# Designing a minibinder against a histidine kinase

A tryptophan sits in a loop at one end of this binding site, beside helices lined with leucine and isoleucine. The target is a histidine kinase from Acidobacteriota, possibly just one domain of it, and the binder is a 63-residue miniprotein. Every structure and binding verdict here is computed, and none is measured.

Target sequence: METTPDLTLPDLALPDLTTQCLIHDLNNIFQILMEAADLLSDDPRWESLSATIFRSIERGRDITLSMQAANHGSAPLETVLDKAVTFVQDSVAMHHGPKIGFACDIEPGIVLHHPWGWERVLLNLFLNSVHAMPRGGTISVRARRTDREFEMVVADDGLGIAPDLLPRIFQPNSSTRIGGGLGLHIVNSIVKSEDGTVSAANRETGGAEFTITIPTDSAISRASA

Starting design: MSDDDDDERNKENVELVKKLISKAQRRLRRMLKNDNLSDNAVNEIKLLLSMIEEIKEALDANA

The two are predicted to dock like this:
Amino acid sequence: METTPDLTLPDLALPDLTTQCLIHDLNNIFQILMEAADLLSDDPRWESLSATIFRSIERGRDITLSMQAANHGSAPLETVLDKAVTFVQDSVAMHHGPKIGFACDIEPGIVLHHPWGWERVLLNLFLNSVHAMPRGGTISVRARRTDREFEMVVADDGLGIAPDLLPRIFQPNSSTRIGGGLGLHIVNSIVKSEDGTVSAANRETGGAEFTITIPTDSAISRASA
Amino acid sequence: MSDDDDDERNKENVELVKKLISKAQRRLRRMLKNDNLSDNAVNEIKLLLSMIEEIKEALDANA
Repeated sequence: METTPDLTLPDLALPDLTTQCLIHDLNNIFQILMEAADLLSDDPRWESLSATIFRSIERGRDITLSMQAANHGSAPLETVLDKAVTFVQDSVAMHHGPKIGFACDIEPGIVLHHPWGWERVLLNLFLNSVHAMPRGGTISVRARRTDREFEMVVADDGLGIAPDLLPRIFQPNSSTRIGGGLGLHIVNSIVKSEDGTVSAANRETGGAEFTITIPTDSAISRASA
Repeated sequence: MSDDDDDERNKENVELVKKLISKAQRRLRRMLKNDNLSDNAVNEIKLLLSMIEEIKEALDANA
């Protein structure tokens, strides 16, 4: 007779143990999806769908990142940014996608109090930029903190945003990708929950630019010396 | 005979993929019943499920 782990678990880390079980279940689901994508990759008729399945796995990793972040509280922006960059580069390499470079210019000492939310923000912006750069390119990230606000700018040198889409790019169901176009709505929700704003514009030199502004007292602090 | 083998393998692969996608869908739906999920985790699982629905539709349309 199998006993449930919940009945035998010690009281010390019950939410952490439950979280690890959910992460394990999610990783198993990702393995199932990867096997499906691999089976389709042998047939040229299904290459696009295989790529869509891999992208679904990539977005689903936001769930496991959220669950891990709940165990840590806060993290340096550099750490959160490095995780998001690594995730995208691994994803692009796995799908034999175009070469994507990153140019990061961030002020040292910025600490994020809700790192899982910020990981989701970065991942969704980066994947949007990758989609806009079908032949590859560079994503730049600039982050600065003043006494009153934190500003982060994520820009790409891709195709830009269609002008008639700009006014509604953050609304639900404004899909520009397979899978429903869900990422930018989520970015807007997270930023608004931190009393911030996000905006989008096309750069005069080409590509798109996303600007996030958060009051400094909200989810951001400066690390002590 | 290799042409017949390729067609039979492709049919088997598509059927296996449908089963795997359905299995992933069922497990994700089971996760939504977990009371320990944050609202954000619930939203992300629902979004992943909608992507899986589109994958199933594409498999049926192109099979």

The binder's first helix lies along the target's Ile29, Ile32, Leu33 and Leu39. Its second runs past the target's Ile63, Arg59 and Leu49 to that tryptophan, Trp46. Each candidate carries substitutions in the binder and is compared with the working design, the best so far.

## p.Glu44Asn and p.Leu48Asn

What happens when asparagine replaces both Glu44, which touches target Ile63 and forms a salt bridge with Arg120, and Leu48, which grazes target Ser56?

The candidate is predicted to bind more weakly and is dropped. No reliable binding arrangement emerges. Losing either the charge or the nonpolar side chain could be responsible.

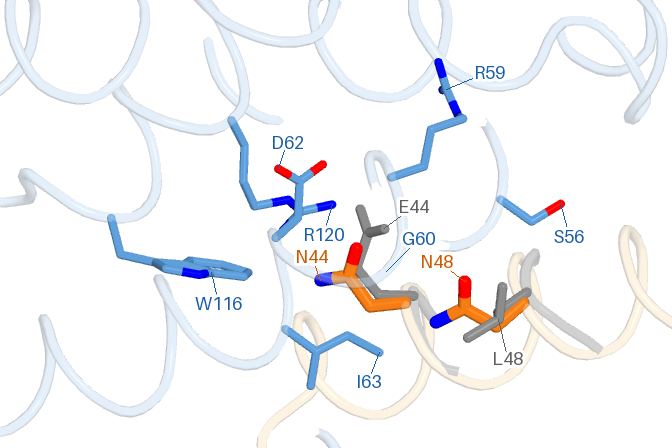
p.Glu44Asn and p.Leu48Asn laid onto the earlier pose near target Ser56, Ile63 and Arg120, with old side chains gray, new ones orange and target residues blue. The close-ups each come from a single predicted structure, whose polar contacts are dashed; the description keeps to bonds found in a majority of the models.

## p.Ala63Lys

Does it matter if the binder's last residue, Ala63, which brushes target Trp46, becomes lysine?

The calculation sees little difference, so alanine stays. Lysine finds no lasting partner, and binder Ala58 loses its packing against target Leu49. This tip of the chain probably contributes little.

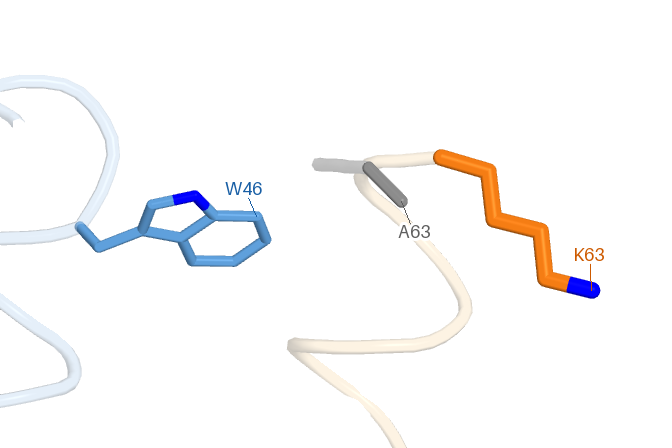
p.Ala63Lys beside target Trp46.

## p.Leu47Asp

Leu47, in the second helix, rests against target Leu182 and Ile186. How does aspartate fare there?

It is predicted to bind more tightly, and this becomes the working design. Asp47 forms a salt bridge with target Arg59, while binder Leu37 and Ile55 gain contacts with target Leu22 and Thr52, respectively. An acid near the arginine, and perhaps the adjusted fit, seems to outweigh the lost hydrophobic contacts.

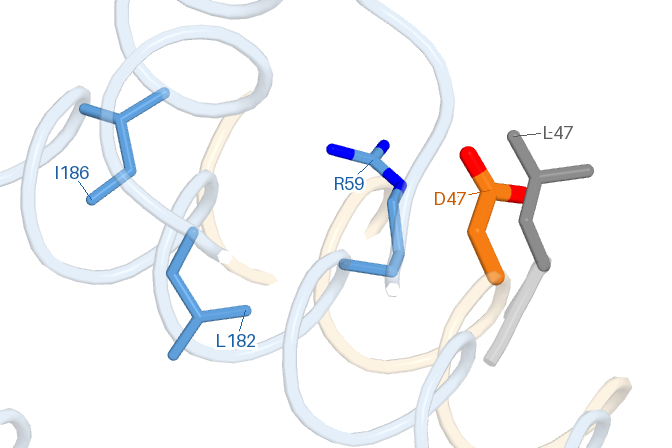
p.Leu47Asp with target Arg59, Leu182 and Ile186.

## p.Asn10Tyr and p.Leu20Ile

In the first helix, Asn10 skims target Asp43 and Arg45, and Leu20 nestles against target Ile32, Glu35 and Ala36. What do tyrosine and isoleucine do in their places?

The pair is strongly disfavored by the calculation and is discarded. The binder has no dependable placement. Isoleucine branches close to the backbone and may fit poorly, but the bulky tyrosine could also be at fault.

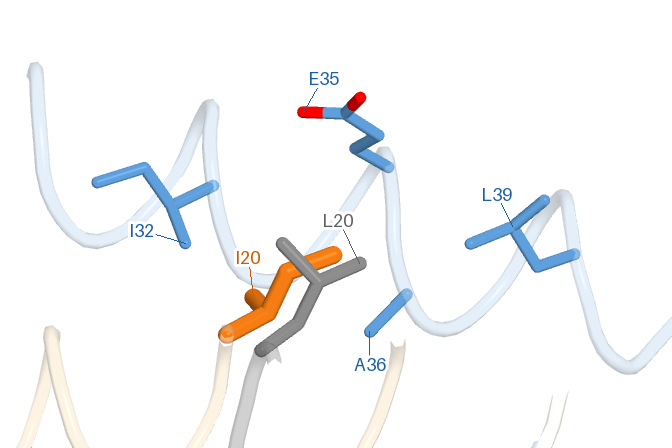
p.Leu20Ile among target Ile32, Glu35, Ala36 and Leu39.

## p.Ile52Leu and p.Leu59Gln

What if Ile52, which meets target Leu33, becomes leucine, while Leu59, against target Trp46 and Leu49, becomes glutamine?

This is expected to hurt greatly, and neither is kept. The complex cannot be modelled with confidence. A polar amide plausibly suits the tryptophan patch poorly, although the change at 52 may contribute.

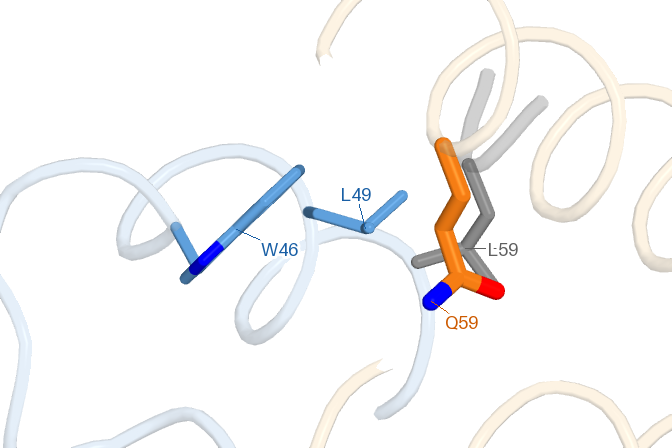
p.Leu59Gln next to target Trp46 and Leu49.

## p.Glu44Ala

In the working design, Glu44 leans on target Ile63. What comes of shortening it to alanine?

Weaker binding is predicted, so glutamate remains. The candidate's placement is uncertain. Like asparagine earlier, alanine removes a negative charge near target Arg59, which suggests that the acid matters even without a steady salt bridge.

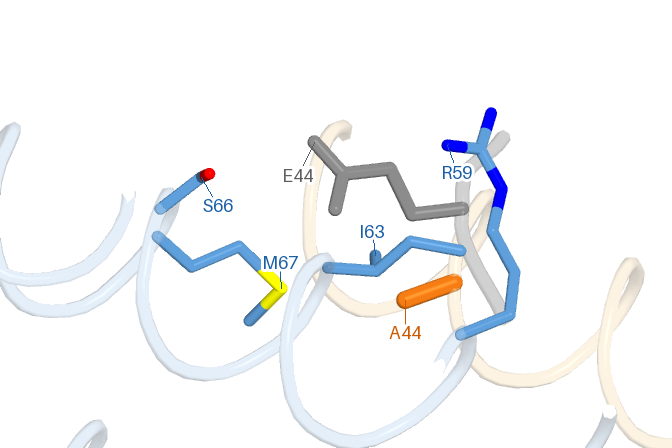
p.Glu44Ala near target Arg59, Ile63 and Met67.

## p.Lys23Phe

Lys23, in the first helix, lies across target Ile32. How does phenylalanine compare?

The calculation disfavors it, and lysine is retained. The ring still reaches Ile32, but the binder shifts, and its Leu48, Ile52 and Ile55 lose contact with target Ser56, Leu33 and Thr52, respectively. A rigid ring here may unseat the other helix.

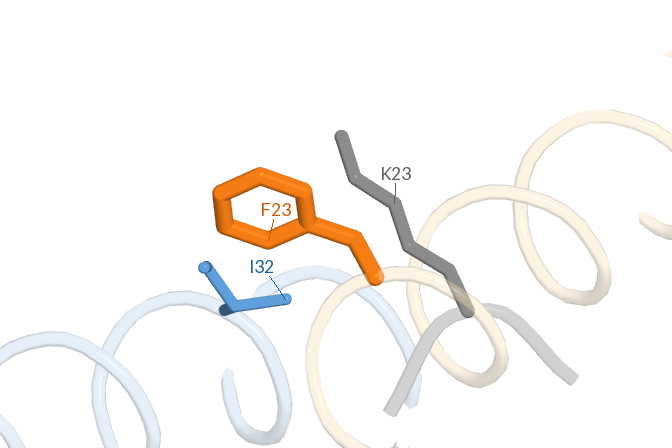
p.Lys23Phe beside target Ile32.

## p.Leu59Phe and p.Asn62Val

Leu59 and Asn62 both touch target Trp46, and Leu59 also meets Leu49. What follows when they become phenylalanine and valine?

Predicted binding is much weaker, and the working design stands. No trustworthy complex is found. Both replacements are nonpolar, so this patch may depend on shape as well as hydrophobicity, though neither change is isolated.

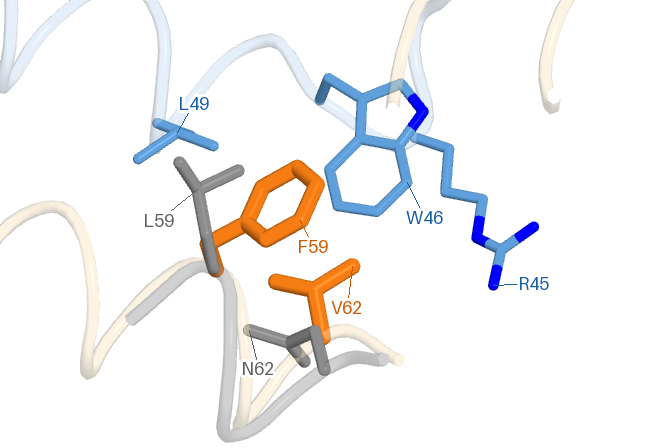
p.Leu59Phe and p.Asn62Val with target Arg45, Trp46 and Leu49.

## p.Leu16Val and p.Ala41Thr

What is the effect of valine for Leu16, which contacts target Leu39, together with threonine for Ala41, which just reaches target Met67?

The calculation favors the pair, and both enter the working design. Val16 keeps the Leu39 contact, and Thr41 settles against Met67. The larger threonine may fill a gap, but the credit cannot be divided.

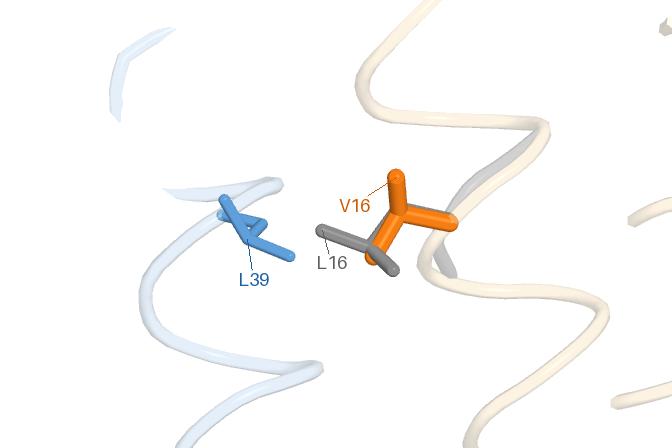
p.Leu16Val beside target Leu39, with the old binder laid onto the new pose.

## p.Ala58Met

Ala58, late in the second helix, lightly touches target Trp46 and Leu49. What does methionine do there?

Predicted binding hardly changes, so it is not adopted. Met58 reaches target Ser48, Leu49 and Thr52, while binder Asn10 trades contact with target Asp43 for a hydrogen bond to Trp46. The added contacts do not explain the flat result.

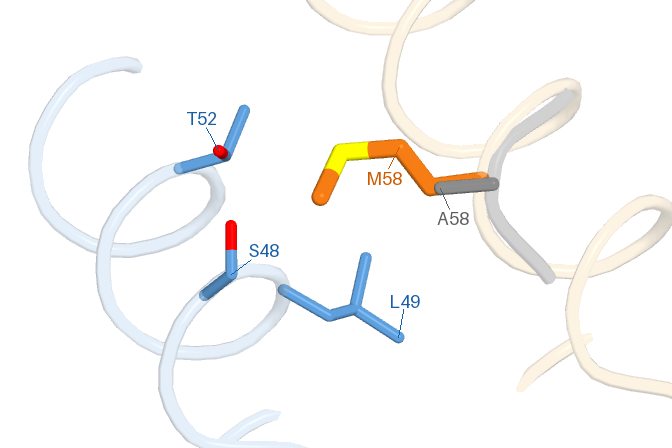
p.Ala58Met with target Ser48, Leu49 and Thr52.

## p.Leu20Gln

How does the binder respond to glutamine at Leu20, which sits against target Ile32, Glu35 and Ala36?

The substitution is expected to hurt and is set aside. Gln20 retains Ile32 and hydrogen-bonds to Glu35, but no longer covers Ala36. The polar bond apparently does not repay the loss of leucine's close nonpolar fit.

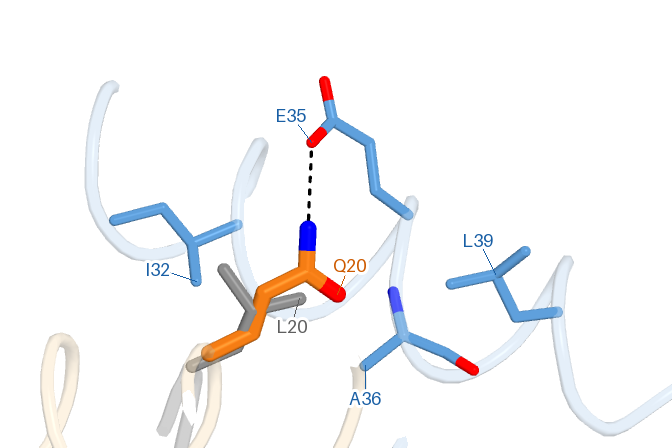
p.Leu20Gln among target Ile32, Glu35, Ala36 and Leu39.

## p.Val17Ile

Val17, in the first helix, tucks against target Ala36, Leu39 and Leu40. What difference does isoleucine's extra carbon make?

The candidate is predicted to bind far more weakly, so valine stays. No convincing binding mode remains. The likely reason is a niche too snug for even this small addition.

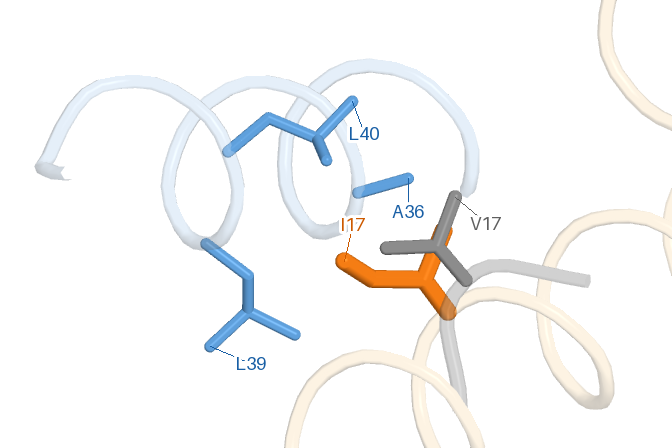
p.Val17Ile with target Ala36, Leu39 and Leu40.

## p.Leu48Met and p.Met51Phe

Leu48 contacts target Ser56 and Ile63, and Met51 lies along target Arg55, Ser56 and Arg59. What if they become methionine and phenylalanine?

The pair is disfavored by the calculation and is not carried forward. Met48 meets target Phe30 and Gly60, while Phe51 only grazes Ser56. Binder Ile52 and Ile55 lose their contacts with target Leu33 and Thr52, suggesting that the second helix sits less well.

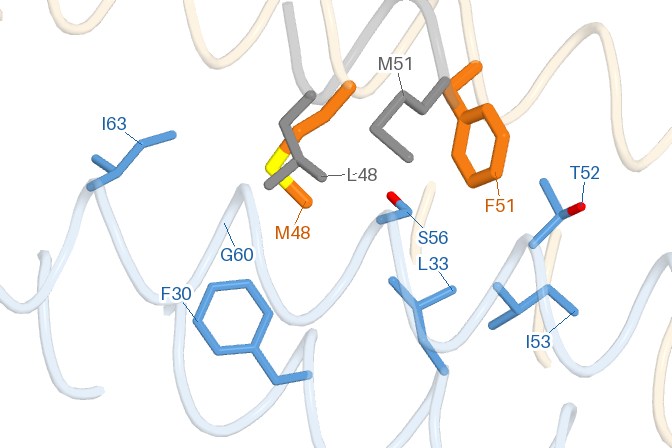
p.Leu48Met and p.Met51Phe near target Phe30, Ser56, Gly60 and Ile63.

## p.Ser22Thr and p.Asn34Lys

Ser22 has no regular partner on the target, and Asn34, in the binder's loop, brushes target Leu22. What do threonine and lysine bring?

The prediction is about level, and neither is kept. Thr22 also lacks a partner, while Lys34 forms a salt bridge with target Asp25. At the interface's edge, water may compete with such a pairing.

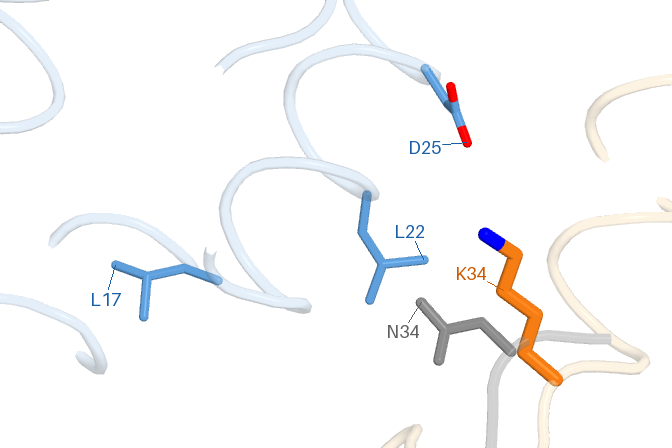
p.Asn34Lys near target Leu17, Leu22 and Asp25.

## p.Lys23Tyr and p.Asn62Leu

What happens with tyrosine for Lys23, on target Ile32, and leucine for Asn62, on target Trp46?

Much weaker binding is predicted, and the candidate is dropped. Its placement is unreliable. An aromatic at 23 and a nonpolar residue at 62 have each appeared in disfavored candidates before, so either could be responsible.

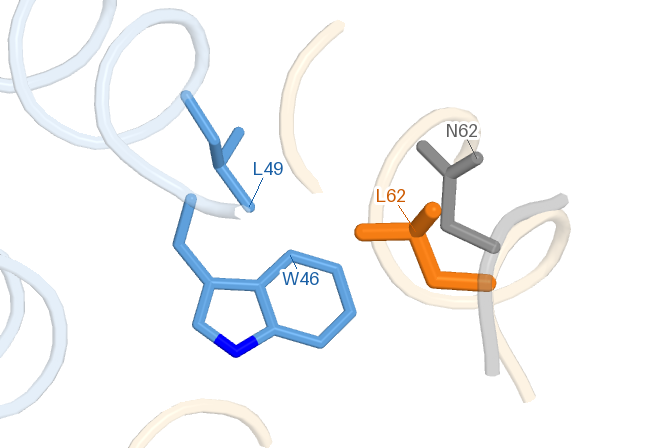
p.Asn62Leu beside target Trp46 and Leu49.

## p.Leu20Asn and p.Asn40Phe

Leu20 covers target Ile32, Glu35 and Ala36, whereas Asn40 now has no steady partner. How do asparagine at 20 and phenylalanine at 40 fare?

They are expected to hurt badly and are discarded. Asn20 holds only Ile32, Phe40 finds no lasting contact, and binder Met51 loses target Arg55. Given the glutamine result, losing Leu20 is probably part of the cause.

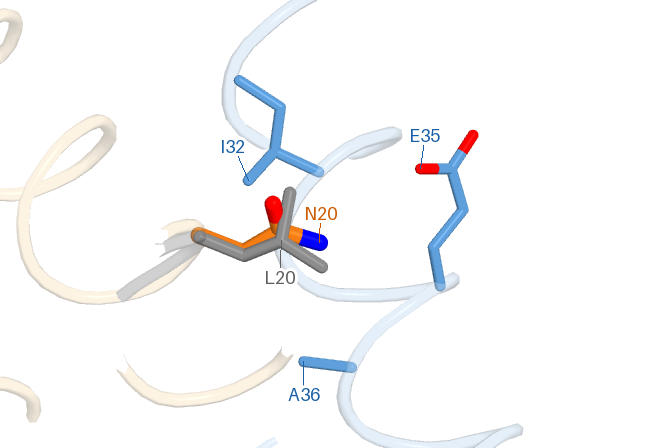
p.Leu20Asn with target Ile32, Glu35 and Ala36, the old binder laid onto the new pose.

## p.Leu28Tyr and p.Asn36Arg

What results when Leu28, against target Ile29, becomes tyrosine, and the loop's Asn36, with no steady target contact, becomes arginine?

The candidate is predicted to bind far more tightly and becomes the working design. Tyr28 stays on Ile29, Arg36 has no regular partner, and binder Leu48 moves from target Ser56 to Arg59 and Gly60. The broader ring may seat the binder better, but the contacts do not fully explain the gain or assign it to either substitution.

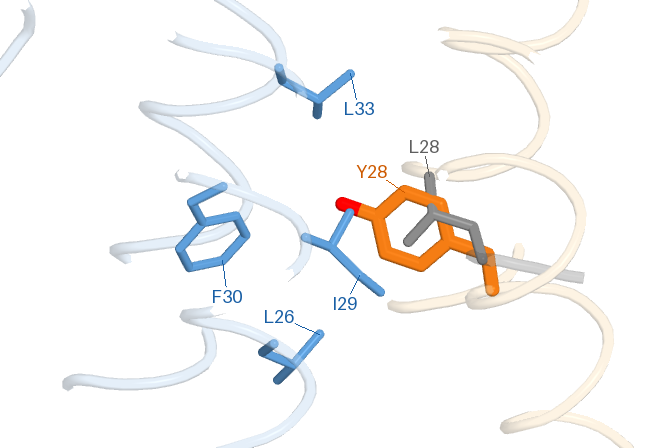
p.Leu28Tyr near target Leu26, Ile29, Phe30 and Leu33.

## p.Asn13Asp and p.Glu44Asp

Asn13 rests on target Leu39, and Glu44 on target Ile63. What if both become aspartate?

The calculation has no clear preference, so the working design is unchanged. Asp13 makes only faint contact with Leu39, while Asp44 keeps Ile63 and forms a salt bridge with target Arg59. This fits a preference for an acid at 44, though the two changes could offset each other.

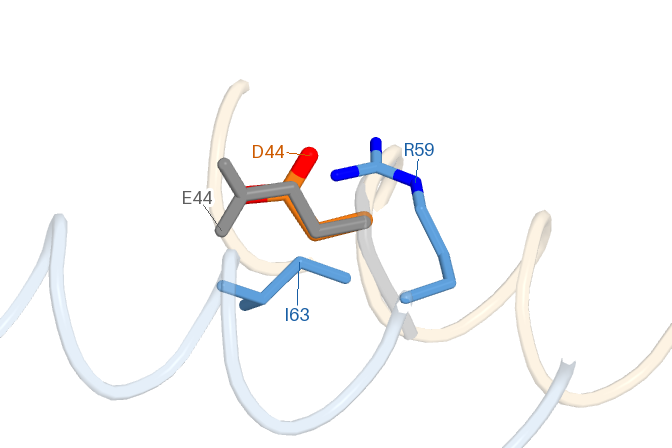
p.Glu44Asp with target Arg59 and Ile63, the old binder laid onto the new pose.

## The final design

The best design carries p.Leu16Val, p.Leu28Tyr, p.Asn36Arg, p.Ala41Thr and p.Leu47Asp. It has a confidently modelled interface and is predicted to bind far more tightly than the start. The contacts first made by Thr41 and Asp47 are not among its steady ones.

Final sequence: MSDDDDDERNKENVEVVKKLISKAQRRYRRMLKNDRLSDNTVNEIKDLLSMIEEIKEALDANA

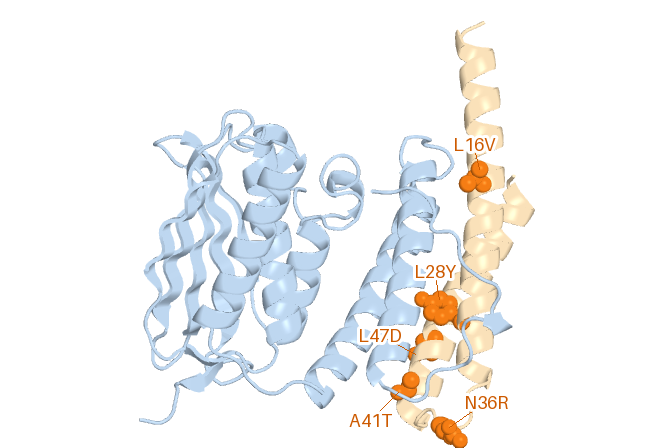
The final complex, with the target pale blue, the binder pale orange and side chains that differ from the start as orange spheres.

## What does this target want from a binder?

The predictions favor closely fitted nonpolar side chains on the first helix: valine at 17 against target Ala36, Leu39 and Leu40, and leucine at 20 over target Ile32 and Ala36. They prefer lysine to an aromatic at 23. Tyrosine at 28, on target Ile29, is favored together with arginine at 36, as is valine at 16 with threonine at 41.

On the second helix, they favor acids at 44 and 47, near target Arg59. Binder Leu48, Met51, Ile52 and Ile55 carry the middle of the interface, and Leu59 and Asn62 meet target Trp46. Replacements at 48, 51, 52, 59 and 62 are disfavored, though tested only in pairs.

The calculations argue against enlarging Val17, making position 20 polar or removing the charge at 44. Extra contacts at the margins, as from Met58 or Lys34, bring no clear predicted gain.